# Antibody swaps against an IrrE-like domain

A small valine on one helix of the target draws a cluster of aromatic and aliphatic antibody side chains around it. The target is an IrrE N-terminal-like domain-containing protein from Corynebacterium, possibly just one domain of it, and the binder is an antibody Fv. Every structure and every effect on binding below is a computed estimate, presumably reasonable but never measured.

Target sequence: MIDALIDVAEARGYQVRWHLGGPKAAWLPHQRAVTLRHGMSDADTLCALAHELGHAHYGDPPGCDPACEQRADRFAARLLISPVEYAAAERAYGPHAAHIAHELGVTVHLVHVWRTMTHIQITA

Starting antibody: VH: QVQLVQSGAEVKKPGSSVKVSCKASGYTPTFYFDHWVRQAPGQGLEWIGVIYPVLDVIAYNQKFKGRATITADKSTSTAYMELSSLRSEDTAVYYCARTEKVPIRSSYTLGVWGQGTLVTVSS VL: QIQLTQSPSSLSASVGDRVTITCSASSSVNDIYWYQQKPGKAPKAWIYKTSNLESGVPSRFSGSGSGTDYTLTISSLQPEDFATYYCQQYSSLRYTFGGGTKVEIK

Predicted starting complex, target first:
């Protein structure tokens, strides 16, 4: 799925660049580029890429505030987590976020982000 | 548990255009790709193109460049494929299909298919 | 653009036979996906990522291959297996199907 998401980003006119060391990822708006650190797990890479595409989608400036980061996190969660597959994983493996994250191929952090969105949607 | 329901059969004259719709009903995930595939009578499957509706990314089979237009309306959960300058060779069943949800693996499976729309081009 | 060539285009076989279908790519691909289609029906996803059976696919089916050469094998053909089988690949947002292999009753 990482390859498909990179292909999508490039079709939108964004560059995807890799680097050794440094931050996990970055959105570089003036260059229309997303950067990714080499050597991360597949789940870390996928989630980092989706998060930076959130910044690209909203046109965020460099170094955005916590609300902007939350918006990018929610974008990544909506992009990568299907409610149907989440429900199936929870049914099979129980409510432990680490088990669900492993089954869905995402980070534990993103599972937590998704859970906050699902509770809001259900009550709204 | 998504179902893809396509518009009804059409009969067209050469040189005209056709627009086939594909409505997703039931639950629709946010991470999905909608494809168009056709099958002429007695022939194999032919991929026309794909749309990623969330980011409006579209790719086409080179064979259909300039004749096929794929669009989507997220508010109605409907994808469209329009084929222009129709010829008798365009007579086929046109399918919409969706990439099945990918749990912990990279998968490019077309896991959900519409019922198909017969388009007949005859003079 | 990557082309997929399936062989044979059709075959006749008896219940209990071992059947092998090949899919050859014009250049190296990462994986091949297989579909089963019966007359008048939409295709069904059958094998994903070269060798993984979709849910409900009998264990008599298997898939293998790498690079340019891939196979689908039915170890002991059953009456419900008479269908057309298509291979498919993904590269750079584009999909390609093979020409199909029709498995008919002898």
């Amino acid at each position: 799925m990482i390859d498909a998401l990179i292909d999508v980003a490039e079709a939108r006119g964004y560059q995807v660049r890799w680097h050794l060391g440094g931050p996990k990822a970055a959105w570089l708006p003036h260059q229309r580029a997303v950067t990714l650190r080499h050597g991360m797990s597949d789940a870390d890479t996928l989630c980092a890429l989706a998060h930076e595409l959130g910044h690209a989608h909203y046109g965020d400036p460099p170094g955005c505030d916590p609300a902007c980061e939350q918006r990018a996190d929610r974008f990544a969660a909506r992009l990568l987590i299907s409610p149907v597959e989440y429900a199936a994983a929870e049914r099979a493996y129980g409510p432990h976020a680490a088990h669900i994250a492993h089954e869905l191929g995402v980070t534990v952090h993103l599972v937590h982000v998704w859970r906050t969105m699902t509770h809001i949607q259900i009550t709204a | 548990q998504v179902q893809l329901v396509q518009s009804g059969a059409e009969v067209k004259k050469p040189g005209s255009s056709v627009k086939v719709s594909c409505k997703a009903s039931g639950y629709t995930p946010t991470f999905y790709f909608d494809h168009w595939v056709r099958q002429a009578p007695g022939q194999g499957l032919e991929w026309i193109g794909v749309i990623y509706p969330v980011l409006d990314v579209i790719a086409y089979n080179q064979k259909f460049k300039g004749r096929a237009t794929i669009t989507a309306d997220k508010s109605t959960s409907t994808a469209y494929m329009e084929l222009s300058s129709l010829r008798s060779e365009d007579t086929a069943v046109y399918y919409c299909a969706r990439t099945e949800k990918v749990p912990i693996r990279s998968s490019y499976t077309l896991g959900v298919w519409g019922q198909g729309t017969l388009v007949t081009v005859s003079s | 653009q990557i082309q997929l060539t399936q062989s044979p285009s059709s075959l006749s076989a008896s219940v209990g036979d071992r059947v092998t279908i090949t899919c050859s790519a014009s250049s190296s691909v990462n994986d091949i996906y297989w579909y089963q289609q019966k007359p008048g029906k939409a295709p069904k996803a059958w094998i994903y990522k070269t060798s993984n059976l979709e849910s409900g696919v009998p264990s008599r089916f298997s898939g293998s291959g790498s690079g340019t050469d891939y196979t689908l094998t039915i170890s002991s053909l059953q009456p419900e297996d008479f269908a057309t089988y298509y291979c498919q690949q993904y590269s750079s947002l584009r999909y390609t199907f093979g020409g199909g292999t029709k498995v008919e009753i002898k």

Antibody residues carry H: or L: for the heavy or light chain, while target residues, such as that valine, V8, have no prefix. Numbering runs sequentially along each chain and follows no antibody scheme.

## 1. What does H:I104K + L:L93A do?

The pair is predicted to be severely damaging. In the starting design, H:I104 in CDR-H3 rests against E103, and L:L93 in CDR-L3 against D7. The mutant cannot be placed reliably on the target, so its contacts offer no explanation and neither swap can be singled out. The starting design remains the current lead.

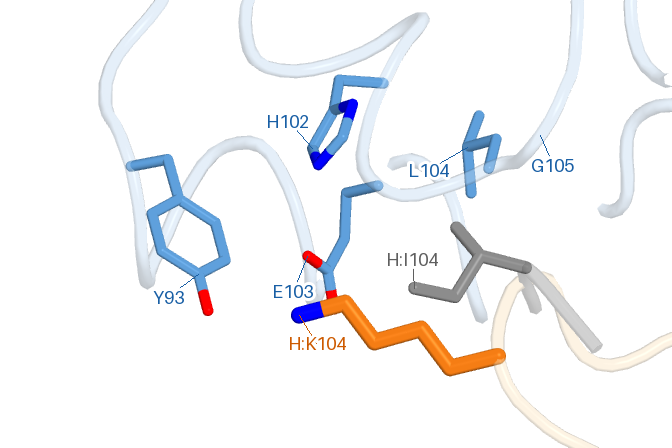
H:I104K, overlaid on the earlier pose near H102, E103 and L104, with the old side chain gray, the new one orange and target residues blue. These views use one predicted model apiece and draw its polar contacts as dashes; the discussion ignores those that don't recur across predictions.

## 2. How does H:F31L + H:V102T fare?

This mutant is predicted to be advantageous and becomes the current lead. In CDR-H1, leucine keeps the phenylalanine's contact with M1 but gives up L79. In CDR-H3, threonine settles against E85, which valine only grazed, and its hydroxyl may suit that acidic neighbor better. H:Y27 also gains a hydrogen bond to S82. The credit belongs to the pair.

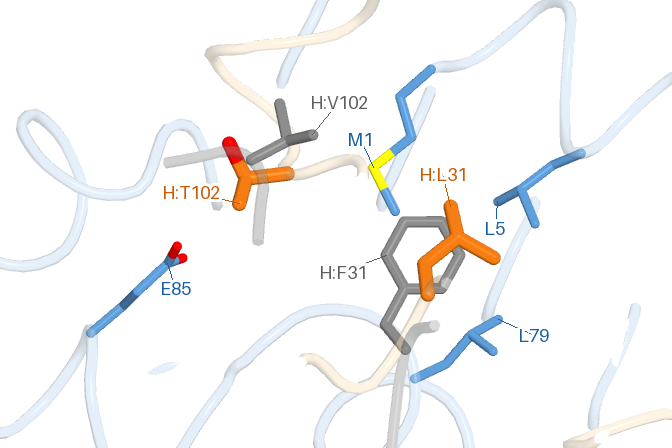
H:F31L + H:V102T with M1, L5, L79 and E85.

## 3. What comes of H:Y27T + H:T102R + H:S106T + L:Y90A?

Together they are predicted to be damaging, and none is kept. Shortening H:Y27 removes hydrogen bonds to S82 and E85, H:T106 loses serine's bond to the M1 backbone, and L:A90 cannot replace tyrosine's bond to D7. The pose shifts, and H:R102 leaves E85 to bond with the backbone of L80 and L104, apparently too little compensation.

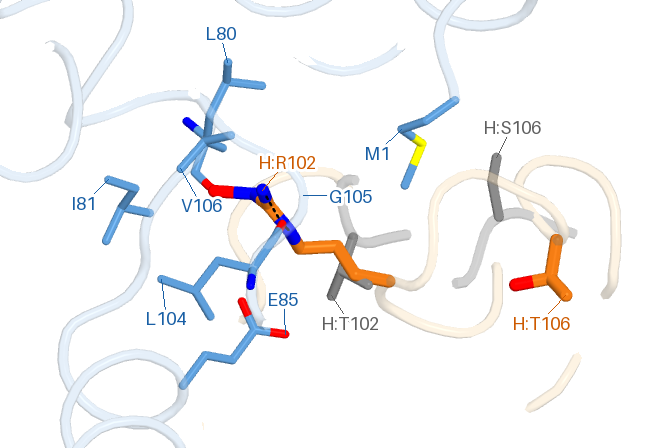
H:T102R + H:S106T with M1, L80, E85 and L104.

## 4. What about H:L31F + H:F33W + H:L55F + H:G111D?

The combination is predicted to be advantageous and is carried forward. In CDR-H2, H:F55 keeps leucine's contacts with V8 and F75 and extends to L53 and L79, plausibly filling this hydrophobic patch better. In the shifted pose, H:F31 lies against F75, R78 and L79 instead of M1. H:W33 stays on V8, and H:D111, like the glycine, makes no lasting target contact. This mutant alone cannot apportion the gain.

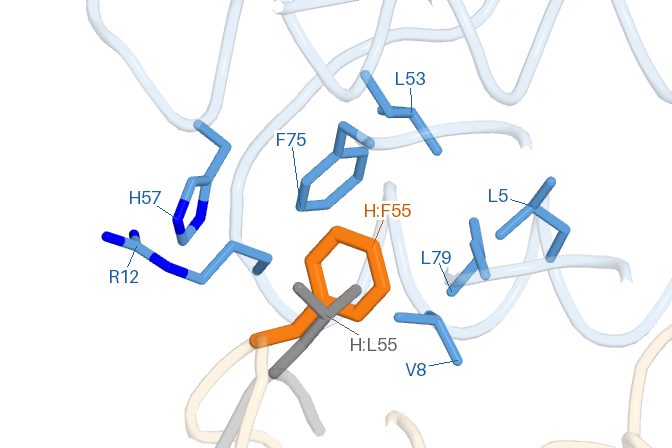
H:L55F among V8, R12, L53, F75 and L79.

## 5. How does H:Y52N + H:T102H + L:N30M + L:Y90W compare?

It is predicted to be strongly damaging, so the current lead stands. H:N52 loses tyrosine's packing against V8 and L79. H:H102 still meets L80 but lacks threonine's hydrogen bonds to E85, while L:W90 trades A4 and the bond to D7 for contact with D3. L:M30, in CDR-L1, stays peripheral. Losing polar links to both E85 and D7 may account for part of the drop.

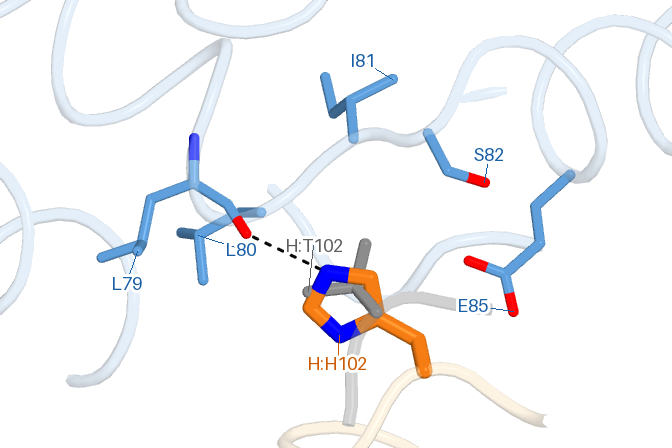
H:T102H beside L80, S82 and E85.

## 6. What does H:Y52I do alone?

The swap is predicted to be tolerated, with no real change, and is not adopted. Isoleucine only brushes V8 and no longer reaches L79. Elsewhere, H:F31 loses F75 and R78, while H:W33 picks up A4 and H:I104 picks up L46. The tyrosine ring in CDR-H2 therefore seems dispensable.

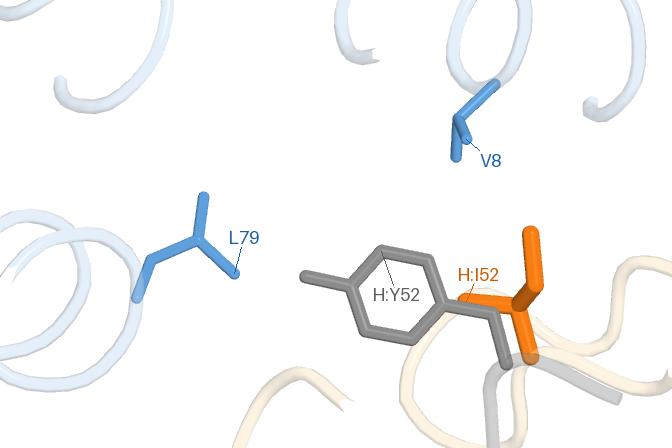
H:Y52I with V8 and L79.

## 7. What happens with H:F31I?

This swap is predicted to be damaging, and phenylalanine stays. Isoleucine holds on to R78 and L79 but loses F75. That contact also disappears in the previous mutant without harm, so it is an incomplete explanation. Branching close to the backbone may simply fit this position poorly.

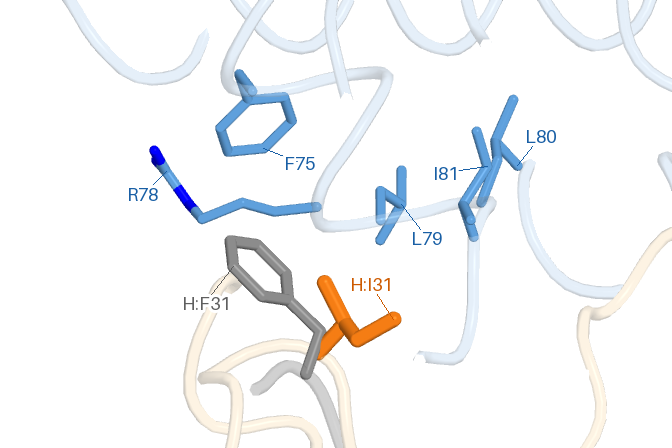
H:F31I near F75, R78 and L79.

## 8. Where does H:W33F + H:Y52Q land?

The pair is predicted to be advantageous and takes over as the current lead. The smaller ring of H:F33 still covers V8, while H:Q52 just skims it and leaves L79. As the pose shifts, H:F31 exchanges F75 and R78 for M1 and L5, and H:T30 bonds to the L79 backbone. Less bulk around V8 may let CDR-H1 settle differently, though neither swap is tested alone.

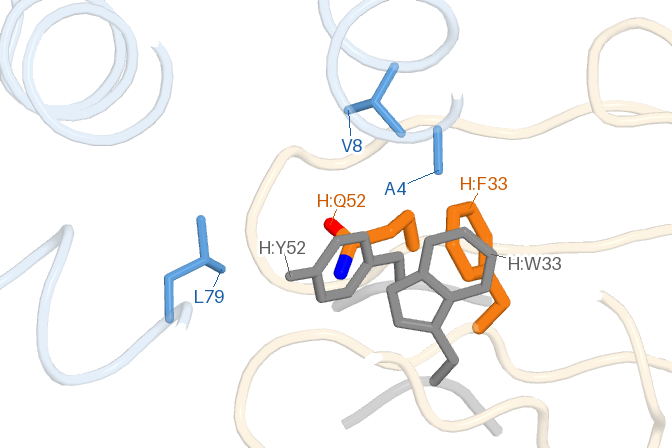
H:W33F + H:Y52Q with A4, V8 and L79.

## 9. What follows from H:P103Y + H:I104W + H:S106Y + L:S92K?

The set is predicted to be damaging and is dropped. H:P103 nestles among M1, L46, L80, G105 and V106, and H:I104 lies against E85 and L104. Their aromatic replacements make no stable contact, perhaps because they are too large to fit. H:Y106 hardly engages M1, much like serine. L:K92 forms salt bridges with D7 and E10, but these do not rescue the mutant.

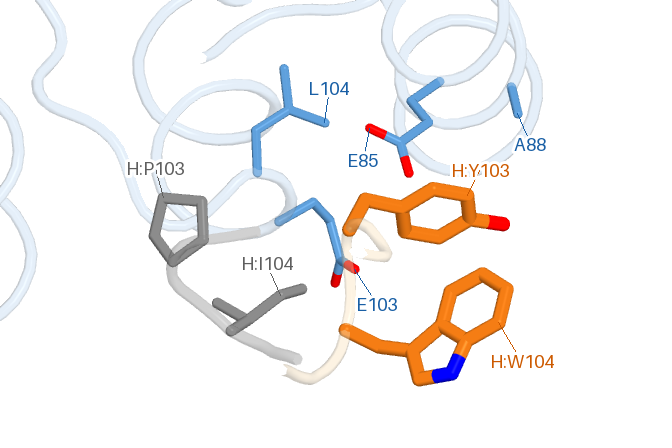
H:P103Y + H:I104W near E85, E103 and L104, with the old binder overlaid on the new pose.

## 10. What is the effect of H:F55L?

Returning to leucine is predicted to be severely damaging, so H:F55 is retained. Leucine preserves the contacts with V8 and F75 and the backbone hydrogen bond to R12, but falls short of L53 and L79. This isolates one position from mutant 4 and suggests that hydrophobicity alone is insufficient here: the ring's reach matters.

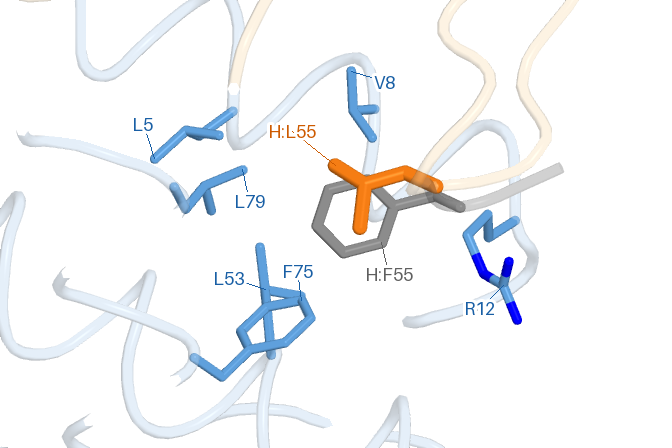
H:F55L among V8, R12, L53, F75 and L79.

## 11. How does H:S106I + L:Y90F turn out?

It is predicted to be damaging and is set aside. H:I106 sits more closely against M1 than serine does, but H:P103 loses its own contact there. L:F90 lacks the hydroxyl that bonds to D7, although H:Y108 now bonds to that aspartate. Every mutant replacing L:Y90 fares poorly, which hints that its hydroxyl matters, but each carries other swaps too.

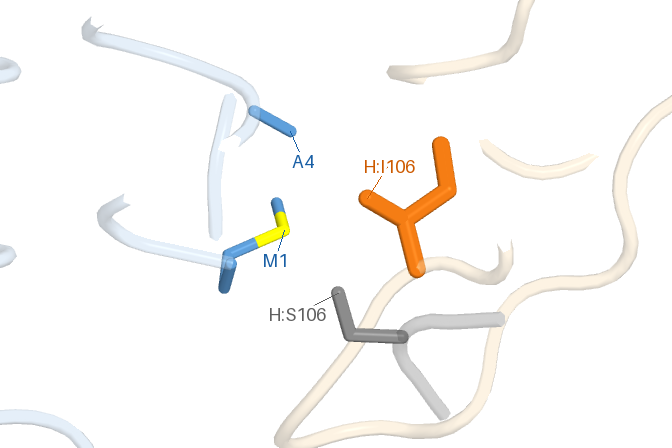
H:S106I beside M1 and A4.

## 12. What does H:S106D change?

This single swap is predicted to be advantageous, and the mutant becomes the current lead. Where serine only grazes M1, aspartate packs against it and hydrogen-bonds to its backbone. A carboxylate is a good acceptor and reaches farther than serine's hydroxyl, which probably suits the start of the target chain.

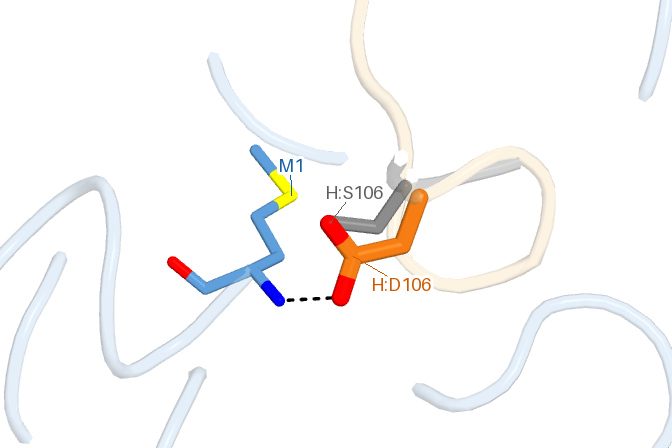
H:S106D next to M1.

## 13. How does H:V54I fare?

It is predicted to be tolerated, leaving the current lead in place. The longer CDR-H2 side chain keeps F75 and adds L79, while H:T30 loses its hydrogen bond to the R78 backbone. The gain and loss may cancel.

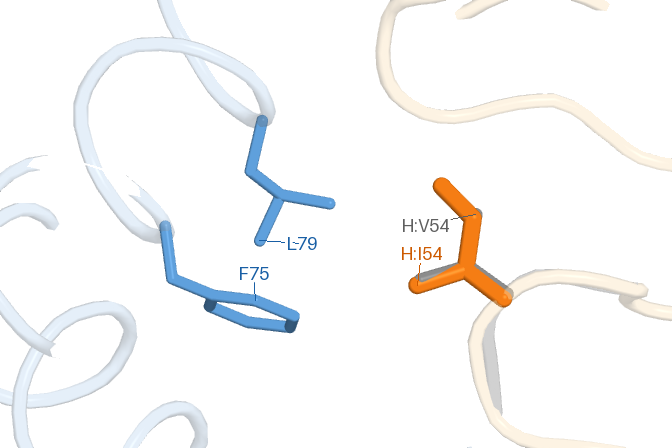
H:V54I with F75 and L79.

## 14. What comes of H:T30G + H:I104K?

The pair is predicted to be tolerated, with no net gain, and is not kept. Glycine gives up threonine's bond to the R78 backbone. Lysine stays against E85 and trades L104 packing for a salt bridge with E103, possibly offsetting that loss. This casts suspicion on L:L93A in mutant 1, although the surrounding sequence differs.

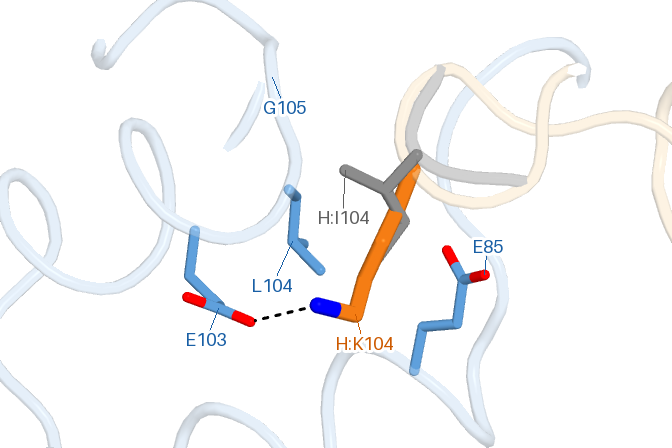
H:I104K with E85, E103 and L104.

## 15. What about H:K101F?

The swap is predicted to be tolerated but is not taken forward. Phenylalanine keeps lysine's contact with A4 and adds M1, while H:F55 gains L5 and H:Y108 bonds to the A4 backbone. The contacts do not explain why these additions bring no benefit.

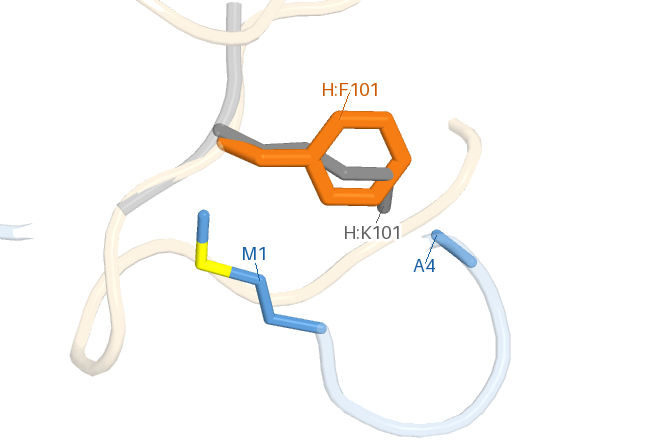
H:K101F beside M1 and A4.

## 16. What does H:P103M + H:Y108K do?

This mutant is predicted to be strongly damaging and is discarded. Methionine retains M1, L46 and L80 but loses G105, and H:K108 exchanges tyrosine's packing on A4 for a salt bridge with D3. Their neighbors also slip: H:K101 leaves A4, H:I104 leaves L104, and H:T102 loses its bond to E85. Proline's rigidity, tyrosine's bulk or both may hold CDR-H3 in shape.

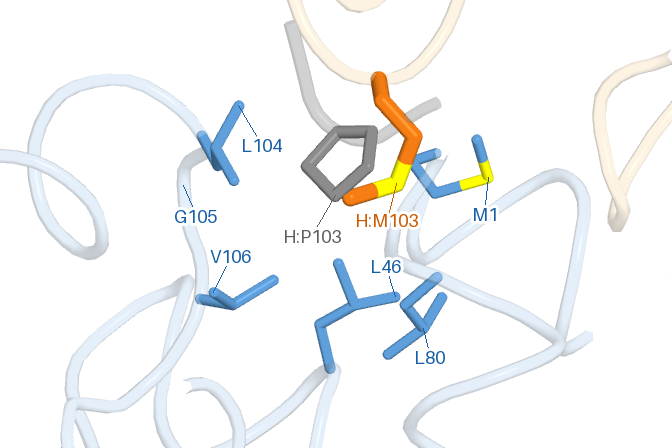
H:P103M among M1, L46, L80 and G105.

## Which design comes out best?

Mutant 12 is the best overall and is predicted to be far better than the start. Its net swaps are H:Y52Q + H:L55F + H:V102T + H:S106D + H:G111D, and its interface is modelled with confidence.

Final antibody: VH: QVQLVQSGAEVKKPGSSVKVSCKASGYTPTFYFDHWVRQAPGQGLEWIGVIQPVFDVIAYNQKFKGRATITADKSTSTAYMELSSLRSEDTAVYYCARTEKTPIRDSYTLDVWGQGTLVTVSS VL: QIQLTQSPSSLSASVGDRVTITCSASSSVNDIYWYQQKPGKAPKAWIYKTSNLESGVPSRFSGSGSGTDYTLTISSLQPEDFATYYCQQYSSLRYTFGGGTKVEIK

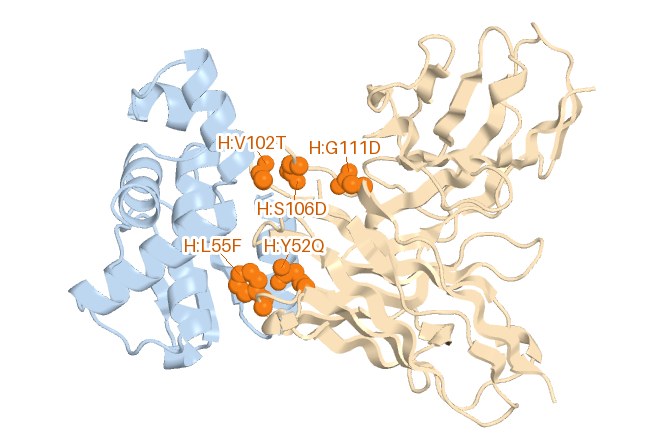
The whole final complex, with the target pale blue, the binder pale orange and side chains that differ from the start as orange spheres.

## What does this target want from a binder?

The predictions most clearly favor an aromatic ring at H:55, spanning V8, L53, F75 and L79. They also prefer phenylalanine to isoleucine at H:31. H:F33 and H:V57 complete the cover over V8, while H:52 can do without a ring.

Around this hydrophobic center, they favor well-placed hydrogen bonds. Aspartate at H:106, facing the M1 backbone, has direct support. Threonine at H:102 for E85 and tyrosine at L:90 for D7 are supported only by combined swaps, as is keeping H:P103, H:Y108 and L:L93.

The predictions disfavor shrinking H:55 to leucine, and combinations that put large aromatics at H:103 and H:104. Extra contacts alone promise little, and new salt bridges bring no predicted gain in mutants that also give up CDR-H3 packing.